Biochemist: The target is tubulin-specific chaperone A from Trichomonas vaginalis.

Target sequence: MDAKVARQLKINLGAVKRLIKEKASYEQEAKEAADNVQNTTQEPGTYEYKKLVELREEAEAMIKDCERRLKDFVGKLQASLNEANGFPDDPNVIEAKQVLESIK

Starting minibinder: MSELEKHKKDLKEFLKELSKIMEKLEKAKSDEDLEEVIFDFEDLLGRHYYPMRQFKKYIKIEAIKEGSQ

Backbone model:
């Protein structure tokens, strides 16, 4: 396999796997932040209350950002996989196919 | 390791990798070399995006603690 193609495949695969994990992390952060807003003893309008709301809102925004970036990198990974189509036994080719199938 | 020390470690790694990209840029002689530098820089930014967001959040939380004393 051409070295440039192999490197791009590996990097794009890593990016997709990382974004899946980061999206899950933001989802957990958003859940915890929402619970903190609901369970706080702080009054609305205090710095602490506003802080809790900001943390929830940012985590929610980051979930959407991960979804957009994941869509972009899925396209890049598919293109890299197409360039590597002559090498079905390559470990990164196999894993890229598995990861792309798992997202469907 | 303290949360601050984890952030310092992440920042030091980012600076180290950024320095490597700068060296590649200084040695670049062709359009293909420049495309590789762009690709590496985008990869670096992608890998450090989440850690940098966590650092920004840490600073926000610390600034509020200081202001509430």
């Amino acid at each position: 396999m051409d070295a440039k193609v192999a490197r791009q495949l590996k990097i794009n695969l890593g990016a997709v796997k990382r974004l899946i994990k980061e999206k899950a992390s933001y989802e957990q952060e958003a859940k915890e932040a929402a619970d903190n807003v609901q369970n706080t003893t702080q009054e609305p309008g205090t710095y602490e209350y506003k802080k809790l709301v900001e943390l929830r809102e940012e985590a929610e925004a980051m979930i959407k950002d991960c979804e957009r970036r994941l869509k972009d990198f899925v396209g890049k990974l598919q293109a890299s996989l197409n360039e590597a189509n002559g090498f079905p036994d390559d470990p990164n080719v196999i894993e890229a196919k598995q990861v792309l199938e798992s997202i469907k | 390791m303290s949360e601050l020390e984890k952030h310092k470690k992440d920042l030091k790694e980012f600076l180290k990798e950024l320095s490597k990209i700068m060296e590649k840029l200084e040695k670049a002689k062709s359009d293909e070399d420049l495309e590789e530098v762009i690709f590496d820089f985008e990869d670096l930014l992608g890998r450090h995006y989440y850690p940098m967001r966590q650092f920004k959040k840490y600073i926000k939380i610390e600034a509020i603690k200081e202001g509430s004393q």

Structural biologist: Every structure and binding outcome here is computed, not measured.

Biochemist: Is Lys60Arg + Ile64Ser in the binder a neutral change as far as binding goes?

Structural biologist: Yes, neutral in the prediction. Both sit on the binder's second helix. Lys60 forms a salt bridge with target Glu58, whereas arginine only grazes Glu54 and Leu55. Ser64 hydrogen-bonds to target Lys51, where isoleucine packs. The changes may offset each other, and the starting design remains the parent, our best so far.

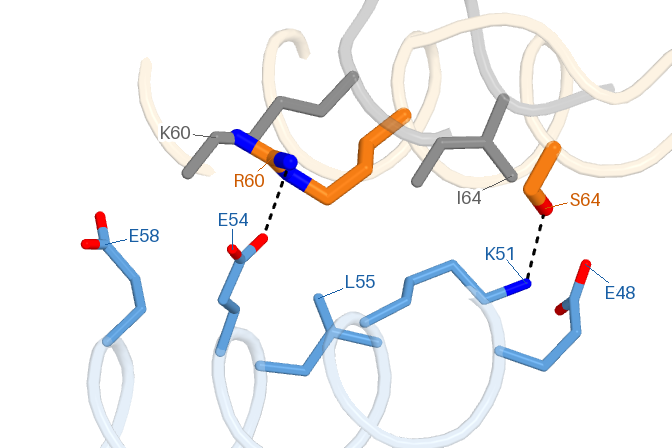
Lys60Arg + Ile64Ser near target Lys51, Glu54, Leu55 and Glu58, with old side chains gray, new ones orange and target residues blue. Dashes in these pictures mark polar contacts in a single prediction; a bond that most other predictions lack is treated as absent in the text.

Biochemist: Does Arg53His render the binder less effective?

Structural biologist: No, it's predicted to be more effective. Arg53 pairs with target Glu58 and lies against Met62. Histidine nestles among Tyr26, Glu29, Glu58 and Met62 and hydrogen-bonds to Glu29. A compact polar ring seems to suit this spot, even at the cost of that salt bridge and another from binder Lys57 to Glu29. This becomes the parent.

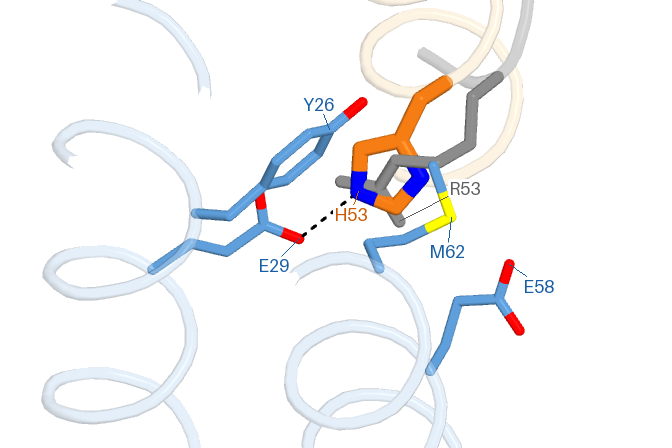
Arg53His among target Tyr26, Glu29, Glu58 and Met62.

Biochemist: Does Glu3Phe + His53Arg reduce affinity?

Structural biologist: Yes, predicted affinity decreases. Position 3, on the first helix, has no lasting target contact either way. Arginine regains the salt bridge to target Glu58 but loses histidine's packing and hydrogen bond with Glu29. Given the previous step, that reversal is the likely cause. We keep His53.

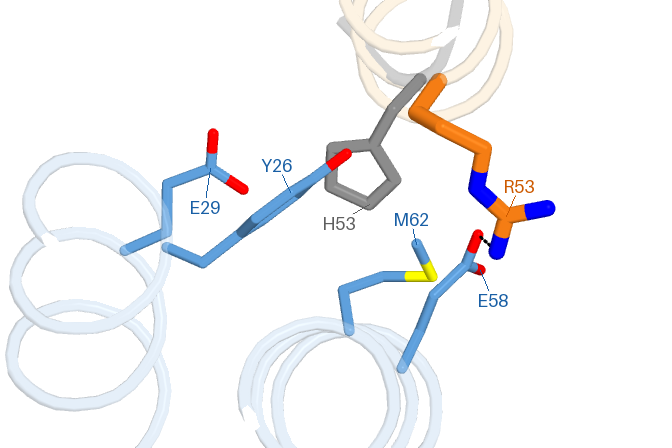
His53Arg beside target Tyr26, Glu29, Glu58 and Met62.

Biochemist: Is Glu13Gln + Glu35Asp + Ser68Ala harmful or helpful?

Structural biologist: Neither, by the prediction. Position 13 stays clear of the target, and the shorter Asp35 drops a salt bridge to target Lys4. In the binder's tail, Ala68 uses its backbone to hydrogen-bond to target Glu48, serine's partner. Neither the bridge nor the hydroxyl looks essential. The parent stays.

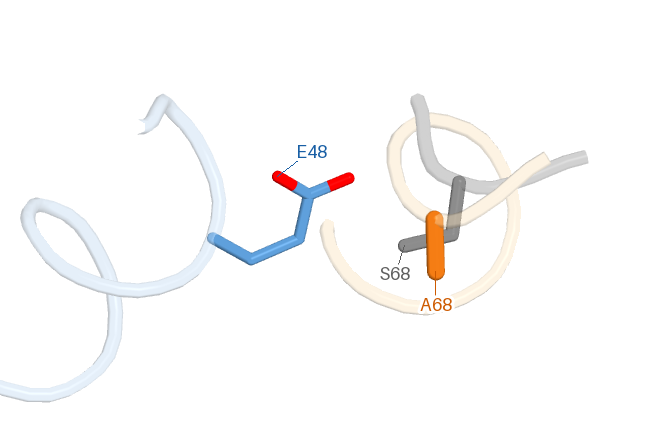
Ser68Ala next to target Glu48.

Biochemist: Could you check whether Gly46Leu + Arg47Lys gives the target a stronger partner?

Structural biologist: No, the model gives it a much weaker one, so we keep the parent. Gly46 hydrogen-bonds to target Arg18 through its backbone, and Arg47 packs against that same residue. Leucine reaches target Phe73 instead, while lysine hardly meets Arg18. Bulk at 46 may hold the helices apart, though either edit could be responsible.

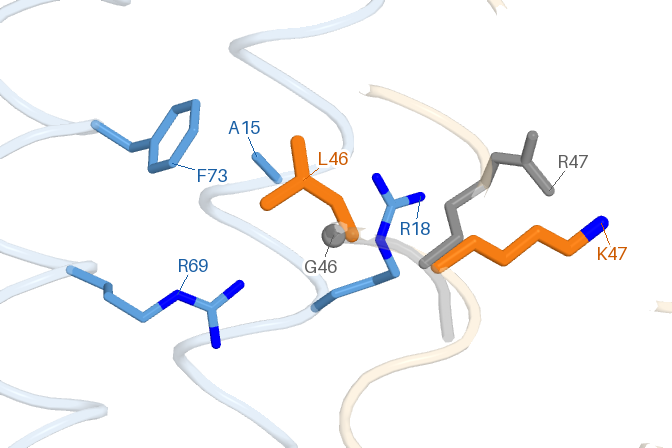
Gly46Leu + Arg47Lys near target Ala15, Arg18, Arg69 and Phe73.

Biochemist: Is Glu32Ser neutral for binding?

Structural biologist: Yes, it's modelled as neutral. Both side chains only brush target Lys4, so the charge probably contributes little at this edge. Binder Lys57 regains its salt bridge to target Glu29 without evident benefit. The parent is unchanged.

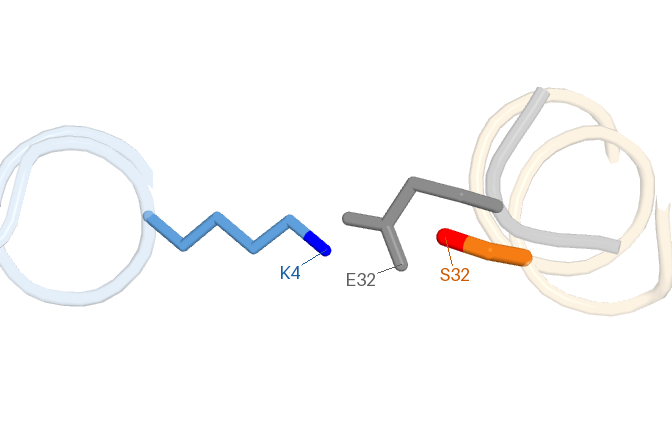
Glu32Ser near target Lys4.

Biochemist: Does Asp43Tyr + His53Val + Lys57Gly make the binder less effective?

Structural biologist: Yes, far less effective in the prediction, with no reliable bound arrangement to inspect. In the parent, which we retain, Asp43 rests on target Ile11, and His53 and Lys57 both touch Glu29. Valine cannot supply histidine's hydrogen bond, glycine tends to loosen helices, and tyrosine adds bulk. Any of these might matter.

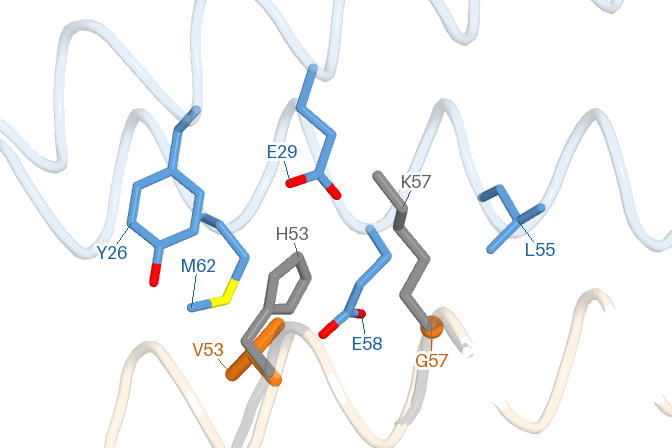
His53Val + Lys57Gly laid onto the parent's pose, near target Tyr26, Glu29, Leu55, Glu58 and Met62.

Biochemist: Does Lys56Asp lower the binder's affinity?

Structural biologist: Yes, computed affinity falls. Lys56 forms a salt bridge with target Glu58, and aspartate puts a negative charge beside that acid. Binder His53 also loses its hold on target Glu29. As this is a lone edit, turning attraction into repulsion is a persuasive explanation. Lys56 stays.

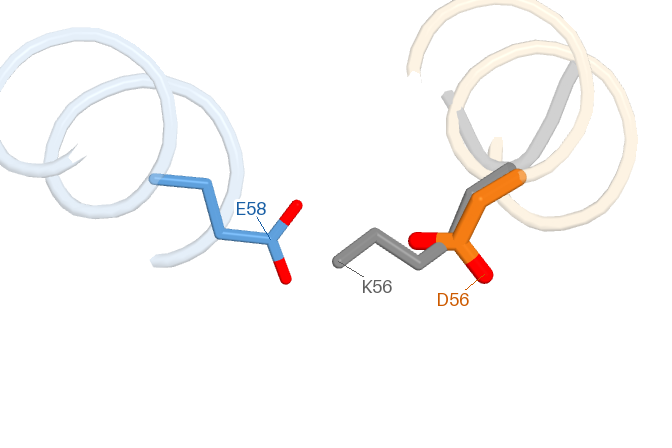
Lys56Asp opposite target Glu58.

Biochemist: Does Phe41Leu + Ser68Pro help or harm?

Structural biologist: It helps, according to the model, and becomes the parent. Neither residue at 41 steadily touches the target. Pro68 trades serine's hydrogen bond to target Glu48 for packing on Tyr47, and proline rings often sit well against aromatics. Binder Lys57 also bridges to target Glu29, while Gly46 loses its bond to Arg18. Proline is the visible candidate, but Leu41 could act indirectly.

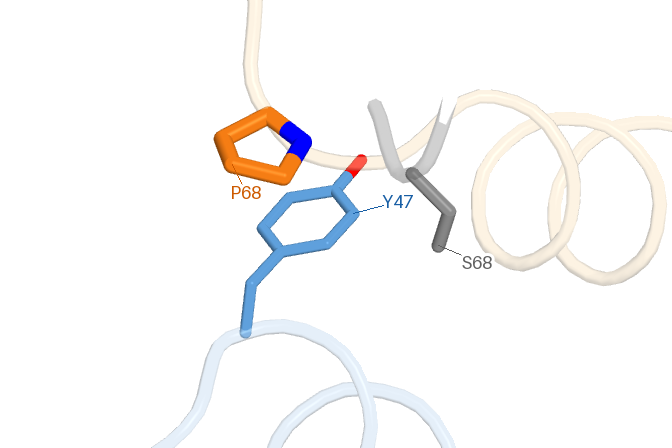
Ser68Pro beside target Tyr47, with the old binder laid onto the new pose.

Biochemist: Would Gly46Asp + Lys57Asn give the target a stronger partner?

Structural biologist: No, a far weaker one is predicted. Unlike glycine, Asp46 forms salt bridges with target Arg18 and Arg69 and packs on Phe73. Asn57 swaps lysine's salt bridge with target Glu29 for a hydrogen bond, and binder Gln54 and Pro68 lose their contacts with Glu29 and Tyr47, respectively. Perhaps a side chain at 46 shifts the whole helix, though Asn57 may share the blame. The parent stands.

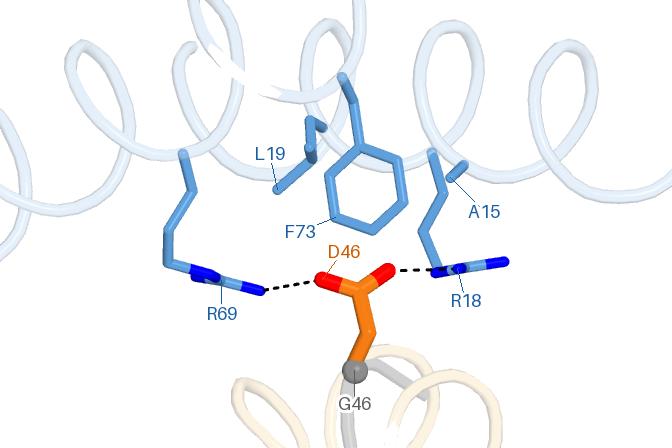
Gly46Asp among target Ala15, Arg18, Leu19, Arg69 and Phe73.

Biochemist: Is Glu36Ala + Tyr49Pro + Gln54Leu a neutral change?

Structural biologist: No, it's predicted to be severely detrimental, and the model cannot place the binder with confidence. In the parent, Glu36 skims target Arg7, Tyr49 lies on Met62 and Arg69, and Gln54 hydrogen-bonds to Glu29. Leucine cannot make that bond, and proline may kink the binding helix. None of these edits is kept.

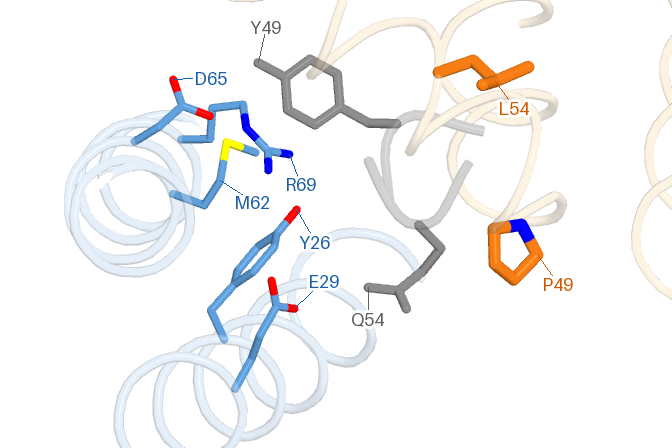
Tyr49Pro + Gln54Leu laid onto the parent's pose, near target Tyr26, Glu29, Met62, Asp65 and Arg69.

Biochemist: Is the binder less effective with Asp43Gln + Tyr50Leu + Ala63Gly?

Structural biologist: Yes, much less, in the model. Gln43 still rests on target Ile11, and position 63 hardly touches Tyr47 either way. Tyr50 covers target Glu22, Ser25 and Tyr26, but leucine misses Ser25. Binder Gln54 and Lys56 also lose their polar links to target Glu29 and Glu58. I suspect the missing ring, although Gly63 could weaken the helix. We stay with the parent.

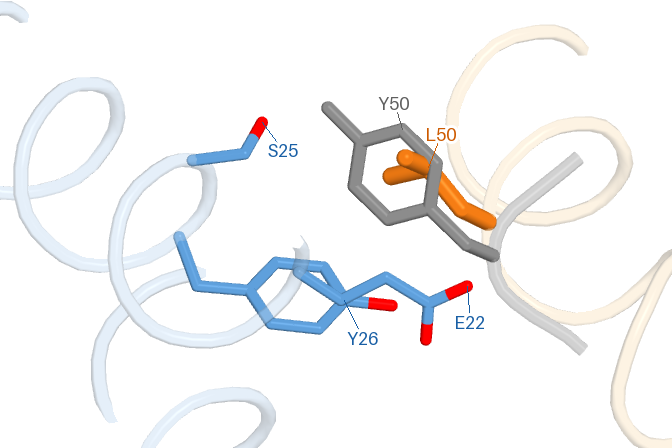
Tyr50Leu against target Glu22, Ser25 and Tyr26.

Biochemist: Does Asp40Glu + Lys57Pro + Ala63Val reduce affinity?

Structural biologist: Yes, predicted affinity drops sharply, and no trustworthy complex emerges. The parent's Asp40 and Lys57 form salt bridges with target Arg7 and Glu29, while Ala63 grazes Tyr47. Proline removes a charge and interrupts the helix's backbone hydrogen bonding, making it the chief suspect of the three. The parent carries on.

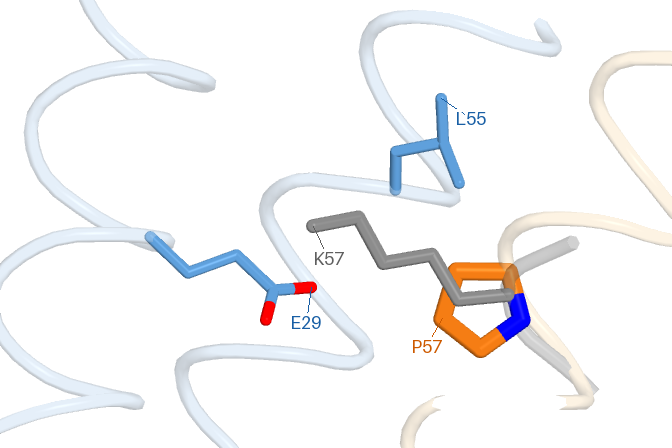
Lys57Pro near target Glu29 and Leu55.

Biochemist: Is Asp40Val + Lys57Arg + Ile64Phe harmful or helpful?

Structural biologist: Harmful, the prediction suggests. Val40 gives up the salt bridge to target Arg7, although binder Glu36 picks one up. Arg57 keeps the pairing with target Glu29, and Phe64 packs on Lys51 as isoleucine does. Binder Lys56 loses its bridge to target Glu58. The lost pairings may explain the decline, and we keep the parent.

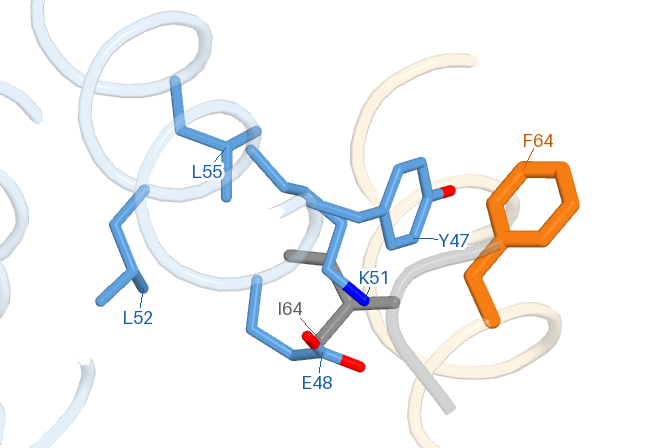
Ile64Phe near target Tyr47, Glu48, Lys51, Leu52 and Leu55.

Biochemist: Can you tell me whether Asp43Gly + Arg47Glu makes a stronger partner?

Structural biologist: No, a weaker one is expected, so the parent remains. Glycine loses aspartate's packing on target Ile11 and may soften the helix. Glu47 lies against target Arg18, as arginine does, but gains no salt bridge despite its opposite charge.

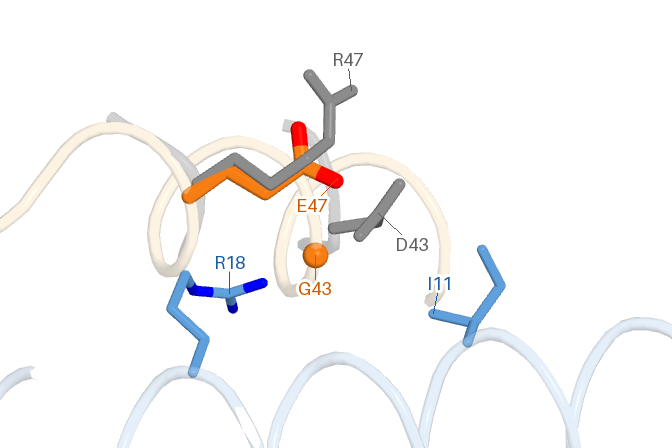
Asp43Gly + Arg47Glu facing target Ile11 and Arg18.

Biochemist: Is Glu36Asp + Tyr49Thr + Lys60Thr neutral as far as binding goes?

Structural biologist: No, it's computed to be beneficial. Asp36 forms a salt bridge with target Arg7, which glutamate only skims. Thr49 keeps tyrosine's contact with target Arg69 but leaves Met62. Thr60 touches Lys51 as well as lysine's partner, Leu55. Binder Lys57 and Ile64 gain packing on target Leu55 and Leu52, respectively. Shorter side chains may let the helix settle closer, though no single edit can take the credit. This is the new parent.

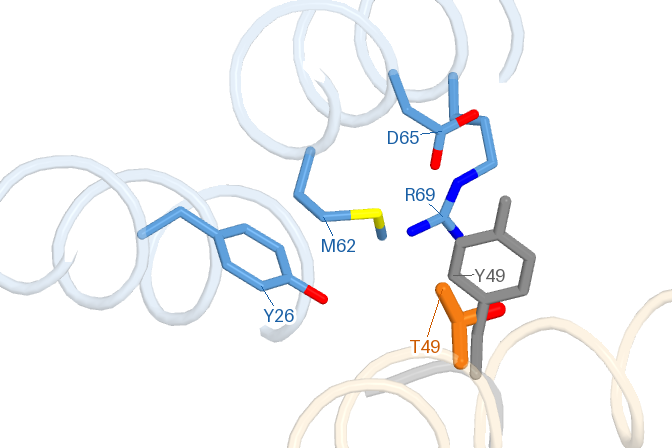
Tyr49Thr near target Tyr26, Met62, Asp65 and Arg69.

Biochemist: Does Phe39Tyr + Arg47Asp + Lys57Arg render the binder less effective?

Structural biologist: Yes, it's predicted to be far less effective. Phe39 packs on target Gln8 and Ile11, while tyrosine keeps only Ile11. Arg57 holds the bridge to target Glu29 but loses Leu55. Asp47 replaces packing on target Arg18 with a salt bridge. Lost packing may outweigh that gain, but the contacts don't clearly explain so large a drop. The parent stays.

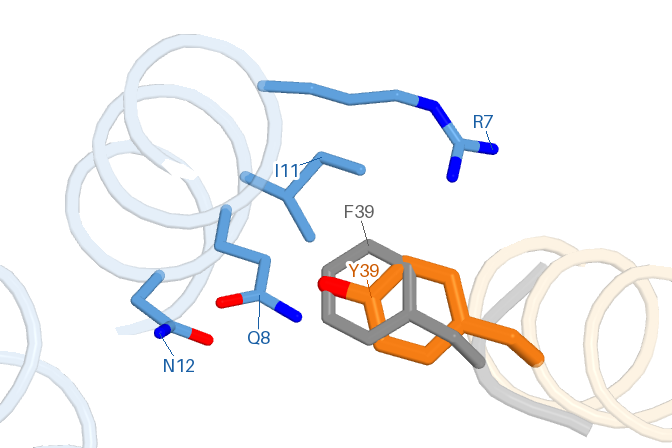
Phe39Tyr beside target Arg7, Gln8, Ile11 and Asn12.

Biochemist: Does Glu42Thr + Thr49Asn reduce affinity?

Structural biologist: No, predicted affinity holds steady. Glu42 bridges to target Lys76 and packs on Phe73, but sits near the like-charged Asp72. Threonine sheds both attraction and repulsion, which may cancel. Asn49 only brushes target Tyr26, Met62, Asp65 and Arg69, so threonine's packing on Arg69 seems dispensable. We keep the parent.

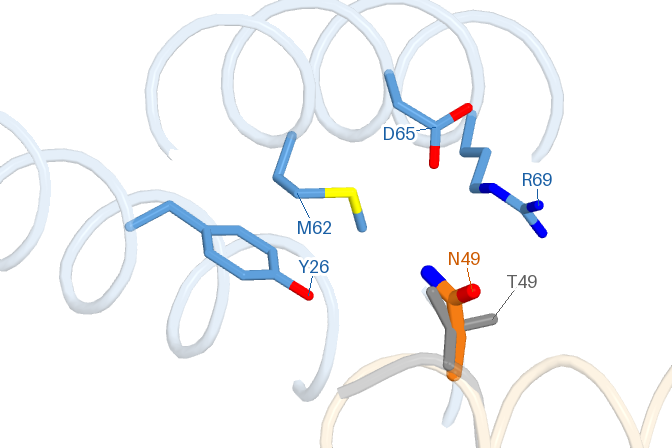
Thr49Asn near target Tyr26, Met62, Asp65 and Arg69.

Biochemist: Which design is best overall?

Structural biologist: The one carrying Glu36Asp + Phe41Leu + Tyr49Thr + Arg53His + Lys60Thr + Ser68Pro. It's predicted to bind far better than the start, with a confidently modelled interface.

Final sequence: MSELEKHKKDLKEFLKELSKIMEKLEKAKSDEDLEDVIFDLEDLLGRHTYPMHQFKKYITIEAIKEGPQ

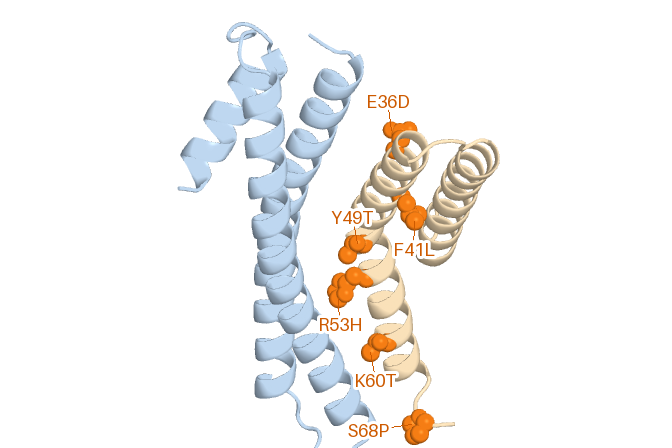
The whole final complex, with the target pale blue, the binder pale orange and side chains that differ from the start as orange spheres.

Biochemist: What does this target want from a binder?

Structural biologist: The predictions favor an unbroken second helix carrying most of the interface. The clearest evidence, from single edits, supports histidine over arginine at binder position 53, beside target Tyr26, Glu29 and Met62, and lysine over aspartate at 56, opposite Glu58.

The rest is inferred from combined edits. At one end, the favored binder offers aspartates at 36 and 40 to target Arg7, with Phe39 and Asp43 against Ile11. In the middle, it keeps Gly46 small, Arg47 against target Arg18 and aromatic Tyr50 over Glu22, Ser25 and Tyr26, while a small polar residue suffices at 49. Binder Gln54 and Lys57 engage target Glu29. At the far end, Thr60, Ile61 and Ile64 cover the patch formed by target Lys51, Leu52 and Leu55, and Pro68 meets Tyr47.

The predictions argue against an acid at 56 and, less directly, against prolines or new glycines within that helix, side chains at 46, and trading established packing for an extra salt bridge.